The target is the bacterial hydrogenase maturation nickel metallochaperone HypA.

Target sequence: MHESLLAKDTLDLILQEAKANKASKVLKAKVKIADTEDISIESFKFHLKNYAQGTIAEDMEIEIEFIQIPIVCNDCGNKFYVDSHFYVCENCGSQNTYLGAEEGITIEYIDVDIEEAKL

Starting nanobody, numbered sequentially along the chain: QVQLQESGGGLVQAGGSLRLSCAASGRTFSIYSMGWFRQAPGKEREFVATVDVPINIRVYADFVKGRFTLSRDNAKNMVYLQMNSLKPEDTAVYYCGALLEDVDFTDWRNYDYWGQGTQVTVSS

All structures and binding effects described here are computed predictions, and none is an experimental measurement.

The nanobody's Phe105, in CDR3, rests against Ile114 in a target loop, so what does F105M do? It ranks worse than the starting design, which remains the incumbent, or best design so far. The variant has no reliable pose. Methionine is also hydrophobic, but its flexible chain may be a poor substitute for a broad, rigid ring.

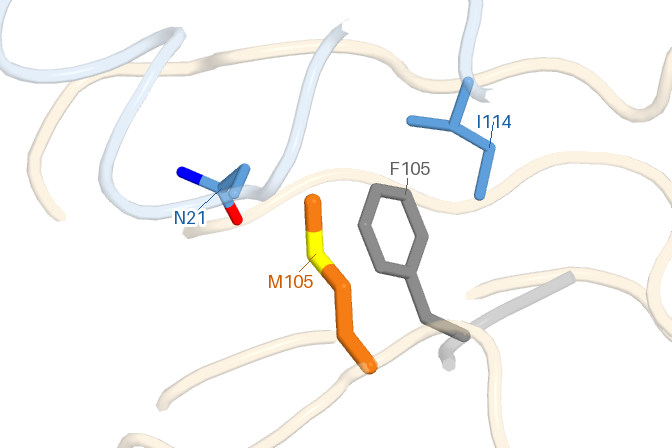
F105M beside target Asn21 and Ile114, with the old side chain gray, the new one orange and target residues blue. Dashes in these pictures mark polar contacts in a single prediction; only those that persist from model to model count as bonds in the text.

How does R58V fare, given that the binder's Arg58, in CDR2, packs against target Tyr109 and Asp111, forms a salt bridge with Asp111 and makes backbone hydrogen bonds to Ile110 and Val112? Predicted affinity decreases sharply, and the mutation is dropped. The model cannot place this variant with confidence. Valine is short and uncharged, so it probably loses both the salt bridge and much of the packing along this target strand.

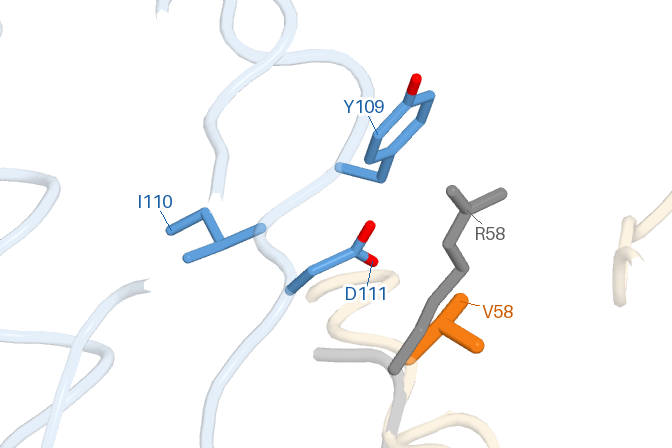
R58V, laid onto the earlier pose, with target Tyr109, Ile110 and Asp111.

What follows from I55Y, where the binder's Ile55, in CDR2, leans on Glu17 of a target helix? The variant is a poorer predicted binder and is set aside. Its pose is uncertain, though a bulky aromatic ring may fit badly against the helix.

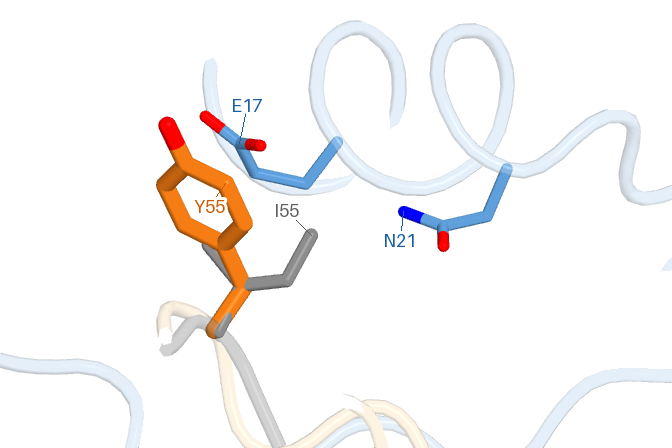
I55Y near target Glu17 and Asn21.

Can I55K + R58I improve on the incumbent, whose Ile55 touches target Glu17 and whose Arg58 pairs with target Asp111? No, it ranks far worse, and no dependable pose emerges. Lysine could in principle attract Glu17, but any such benefit fails to offset the pair's costs, likely including the lost salt bridge.

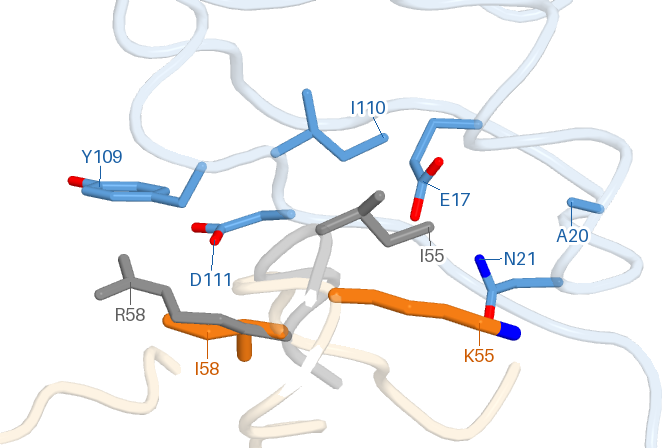
I55K + R58I with target Glu17, Asn21, Tyr109 and Asp111.

What if those same binder residues, facing Glu17 and Asp111, become neutral amides through I55N + R58Q? This step is predicted to weaken binding, so the incumbent stays. The geometry is unresolved. Glutamine can donate hydrogen bonds but lacks arginine's charge, and asparagine is less hydrophobic than isoleucine, so either may contribute.

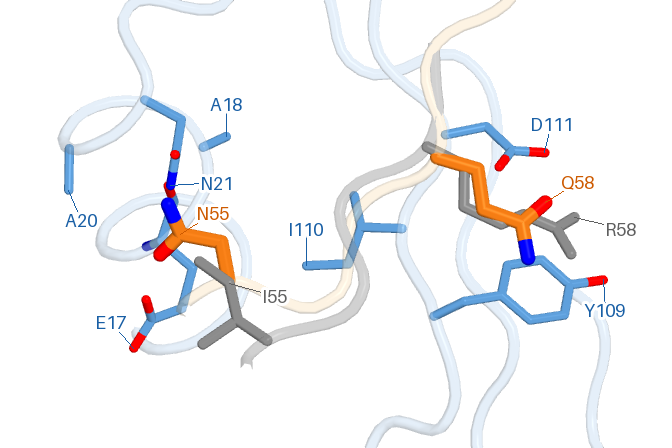
I55N + R58Q, laid onto the earlier pose, with target Glu17, Asn21, Tyr109 and Asp111.

How does F105I perform, putting a branched side chain where the binder's ring meets target Ile114? It ranks worse and is discarded, with no trustworthy pose. Together with the methionine result, this suggests that the site needs phenylalanine's size or flatness as well as hydrophobicity.

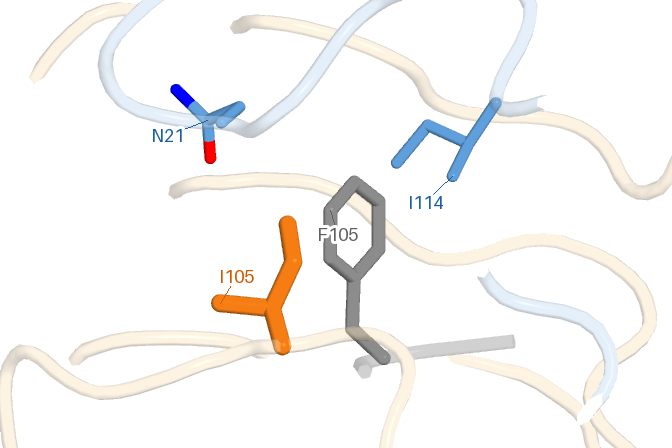
F105I near target Asn21 and Ile114.

Does T106G matter, when the binder's Thr106, in CDR3, has no steady contact with the target? Predicted affinity increases, and the variant becomes the incumbent. Gly106 only grazes target Lys118, too little to explain the gain. Glycine's backbone freedom may help the loop settle beside the target.

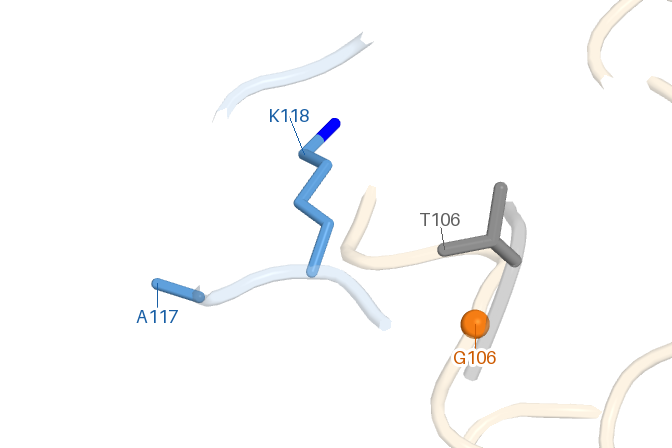
T106G with target Ala117 and Lys118.

What comes of R58I + G106M, replacing the binder's partner for Asp111 and the glycine that brushes target Lys118? The result is a much poorer predicted binder, so the T106G design stays. There is no confident placement to inspect. The pair removes a charge and reverses a favorable mutation to glycine, and their effects cannot be separated.

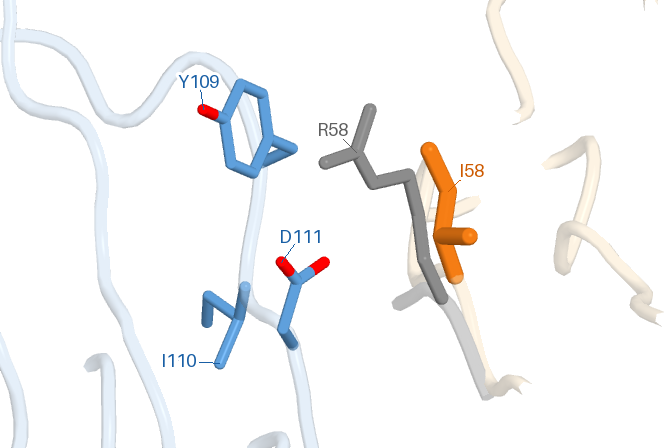
R58I, laid onto the earlier pose, with target Tyr109, Ile110 and Asp111.

How does the binder respond to R58S + F105L, which alters its contacts with both the Tyr109–Val112 stretch and Ile114 of the target? Predicted affinity decreases greatly, and neither mutation is kept. The complex is poorly defined. Serine gives up reach and charge while leucine gives up the ring, and both losses could matter.

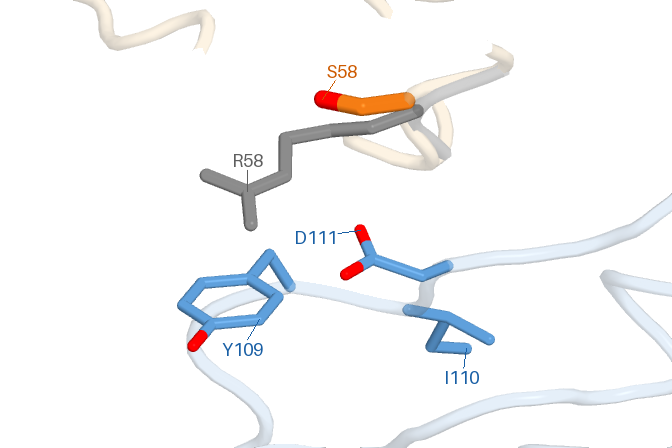
R58S, laid onto the earlier pose, with target Tyr109, Ile110 and Asp111.

Can histidine, in R58H, stand in for the binder's arginine against target Tyr109 and Asp111? It ranks far worse, leaving the incumbent in place. No pose is convincing. Histidine is shorter and mostly neutral at physiological pH, which probably makes it a weak partner for aspartate.

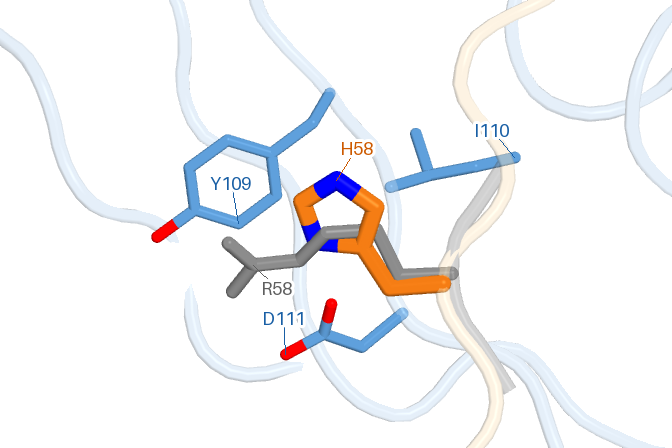
R58H with target Tyr109, Ile110 and Asp111.

What does R58V do now that the binder carries Gly106, with Arg58 still lying along target Tyr109 to Val112? It is again predicted to weaken binding, by a smaller margin, and is not retained. The nanobody adopts a different pose, in which Val58 keeps only the backbone hydrogen bond to Ile110. The missing salt bridge and packing suggest that arginine's side chain helps set the binding orientation.

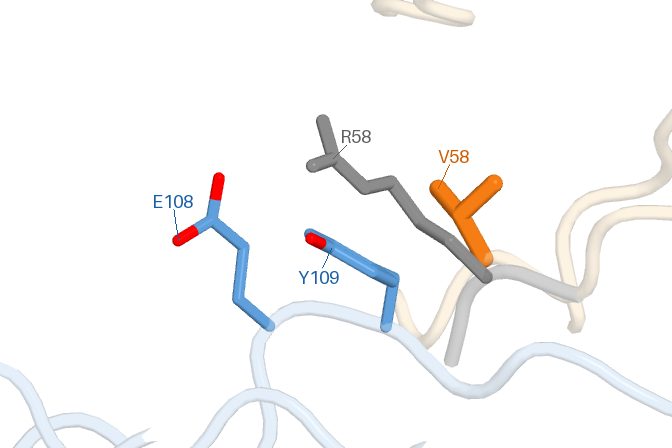
R58V with target Glu108 and Tyr109, the old binder laid onto the new pose.

What happens with S33R, at a CDR1 position where the binder's serine makes no lasting target contact? The variant is a better predicted binder and takes over as incumbent, retaining Gly106. Arg33 forms a hydrogen bond with Asn21 on the target helix. Its long side chain apparently spans a gap that serine cannot.

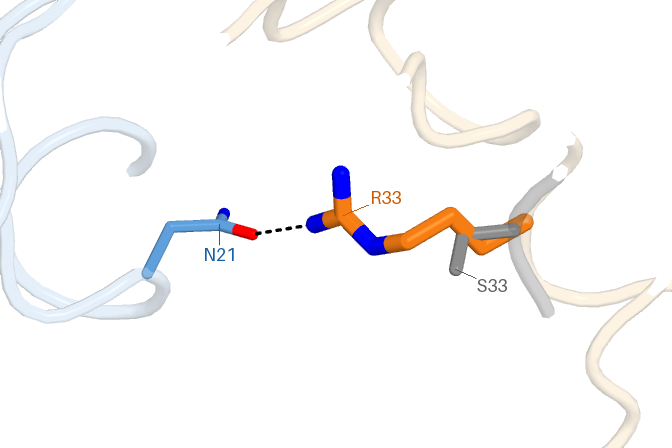
S33R with target Asn21.

Where does D52L + R58H land, with the binder's Asp52, in CDR2, now only skimming target Asn21 and Arg58 still paired with Asp111? It ranks worse, and both mutations are dropped. Leu52 likewise skims Asn21. His58 preserves the packing and backbone bonds, but offers Asp111 a hydrogen bond in place of the salt bridge. The binder's Tyr60 gains contact with Asp111 and its Phe105 with Ala117, while its Ile55 leaves Glu17. The lost charge is a plausible cause, though this step does not isolate it.

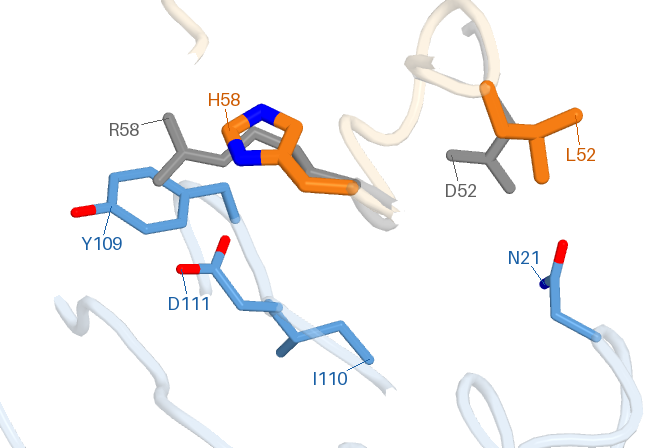
D52L + R58H with target Asn21, Tyr109, Ile110 and Asp111.

And R58S by itself, at the binder position that covers target Tyr109 and Asp111? Predicted affinity decreases steeply, so the incumbent holds. The variant lacks a credible pose. Serine can still make backbone hydrogen bonds, so the loss probably reflects arginine's length and charge.

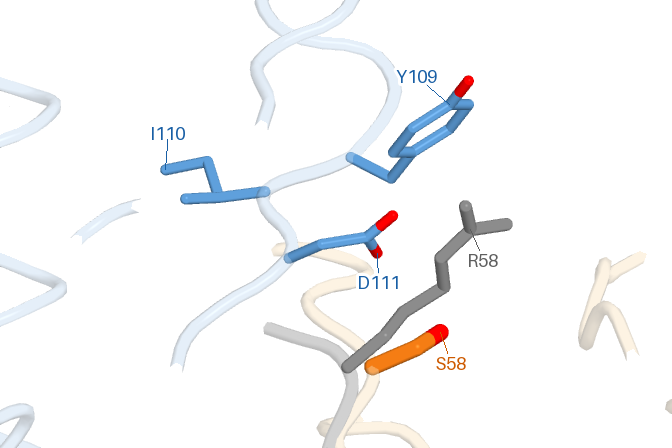
R58S, laid onto the earlier pose, with target Tyr109, Ile110 and Asp111.

What is the effect of I57V + V59A in CDR2, where the binder's Ile57 nestles among target Glu17, Asn21, Ile110 and Val112, and its Val59 meets Ile114? The ranking is essentially unchanged, and the incumbent is kept. Both smaller residues retain their partners, and the binder's Asp52 regains the hydrogen bond to Asn21 that it has in the starting design. These sites seem to tolerate modest trimming, at least together.

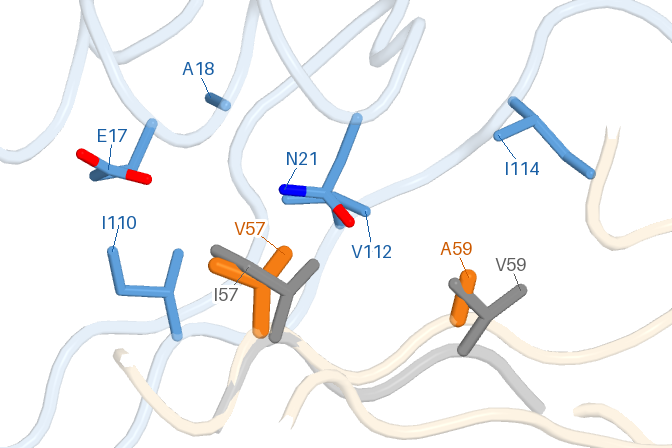
I57V + V59A with target Glu17, Asn21, Ile110, Val112 and Ile114.

How about I55L + I57L, reshaping the binder's isoleucine against target Glu17 and the one between the target's helix and strand? This step is predicted to strengthen binding, and both leucines join the incumbent. Leu55 touches Leu13 and Ile110 as well as Glu17, Leu57 keeps its predecessor's partners, and the binder's Asp52 hydrogen-bonds to Asn21. Leucine branches farther from the backbone, which may help it reach this hydrophobic patch, but neither mutation is tested alone.

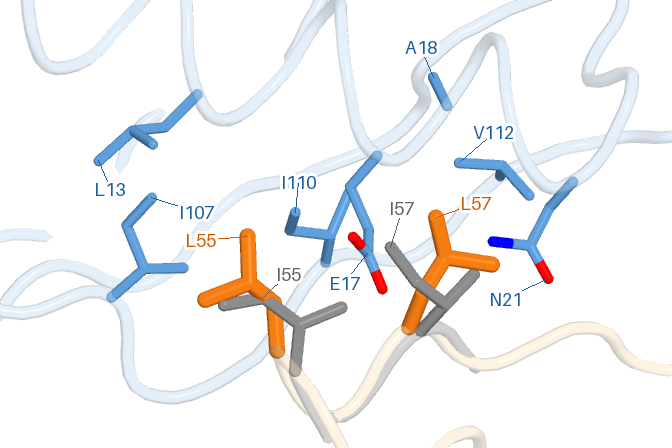
I55L + I57L with target Leu13, Glu17, Asn21, Ile110 and Val112.

What does L55Y + R58G bring, when the binder's Leu55 sits against target Leu13, Glu17 and Ile110 and its Arg58 pairs with Asp111? It ranks far worse and is not carried forward. Its pose cannot be trusted. Tyrosine may crowd the patch, while glycine leaves no side chain to engage Tyr109 or Asp111.

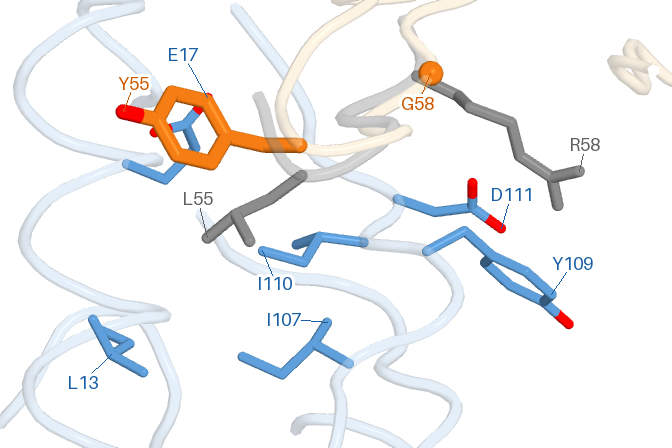
L55Y + R58G, laid onto the earlier pose, with target Leu13, Glu17, Tyr109, Ile110 and Asp111.

The best design overall carries S33R + I55L + I57L + T106G. It ranks far better than the start, and its interface is predicted with confidence.

Final sequence: QVQLQESGGGLVQAGGSLRLSCAASGRTFSIYRMGWFRQAPGKEREFVATVDVPLNLRVYADFVKGRFTLSRDNAKNMVYLQMNSLKPEDTAVYYCGALLEDVDFGDWRNYDYWGQGTQVTVSS

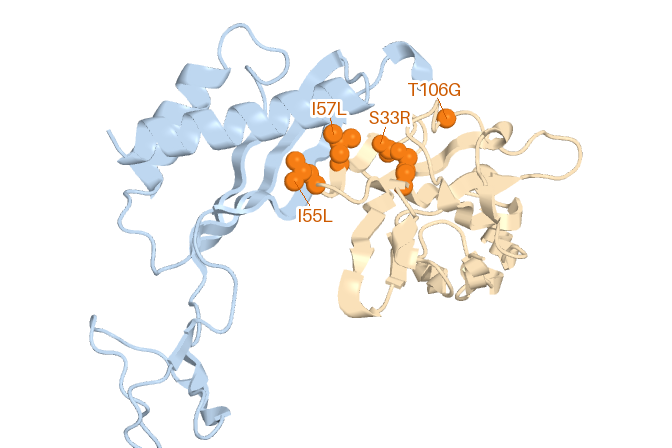
The final complex, with the target pale blue, the binder pale orange and side chains that differ from the start as orange spheres.

The predictions favor a binder whose CDR2 runs along the target strand, with Asn56 and Arg58 hydrogen-bonding to the backbone of Glu108, Ile110 and Val112. Position 58 needs a long, positive side chain that can cover Tyr109 and pair with Asp111, and every variant that replaces its arginine ranks worse. Aliphatic residues at 55 and 57, best as a pair of leucines, fill the space between helix and strand around target Leu13, Glu17, Ile110 and Val112.

At the edges, the models favor Arg33 donating a hydrogen bond to target Asn21, which also bonds with the binder's Asp52. Phe105 and a small hydrophobic residue at 59 cover target Ile114, glycine suits 106, and framework Lys65 forms a salt bridge with target Asp113. The binder's Asp52 and Asp62 lie near the like charges of Glu17 and Asp113, respectively, though no step shows that removing them helps. The predictions argue against short or neutral residues at 58, tyrosine at 55, and methionine or isoleucine in place of the ring at 105.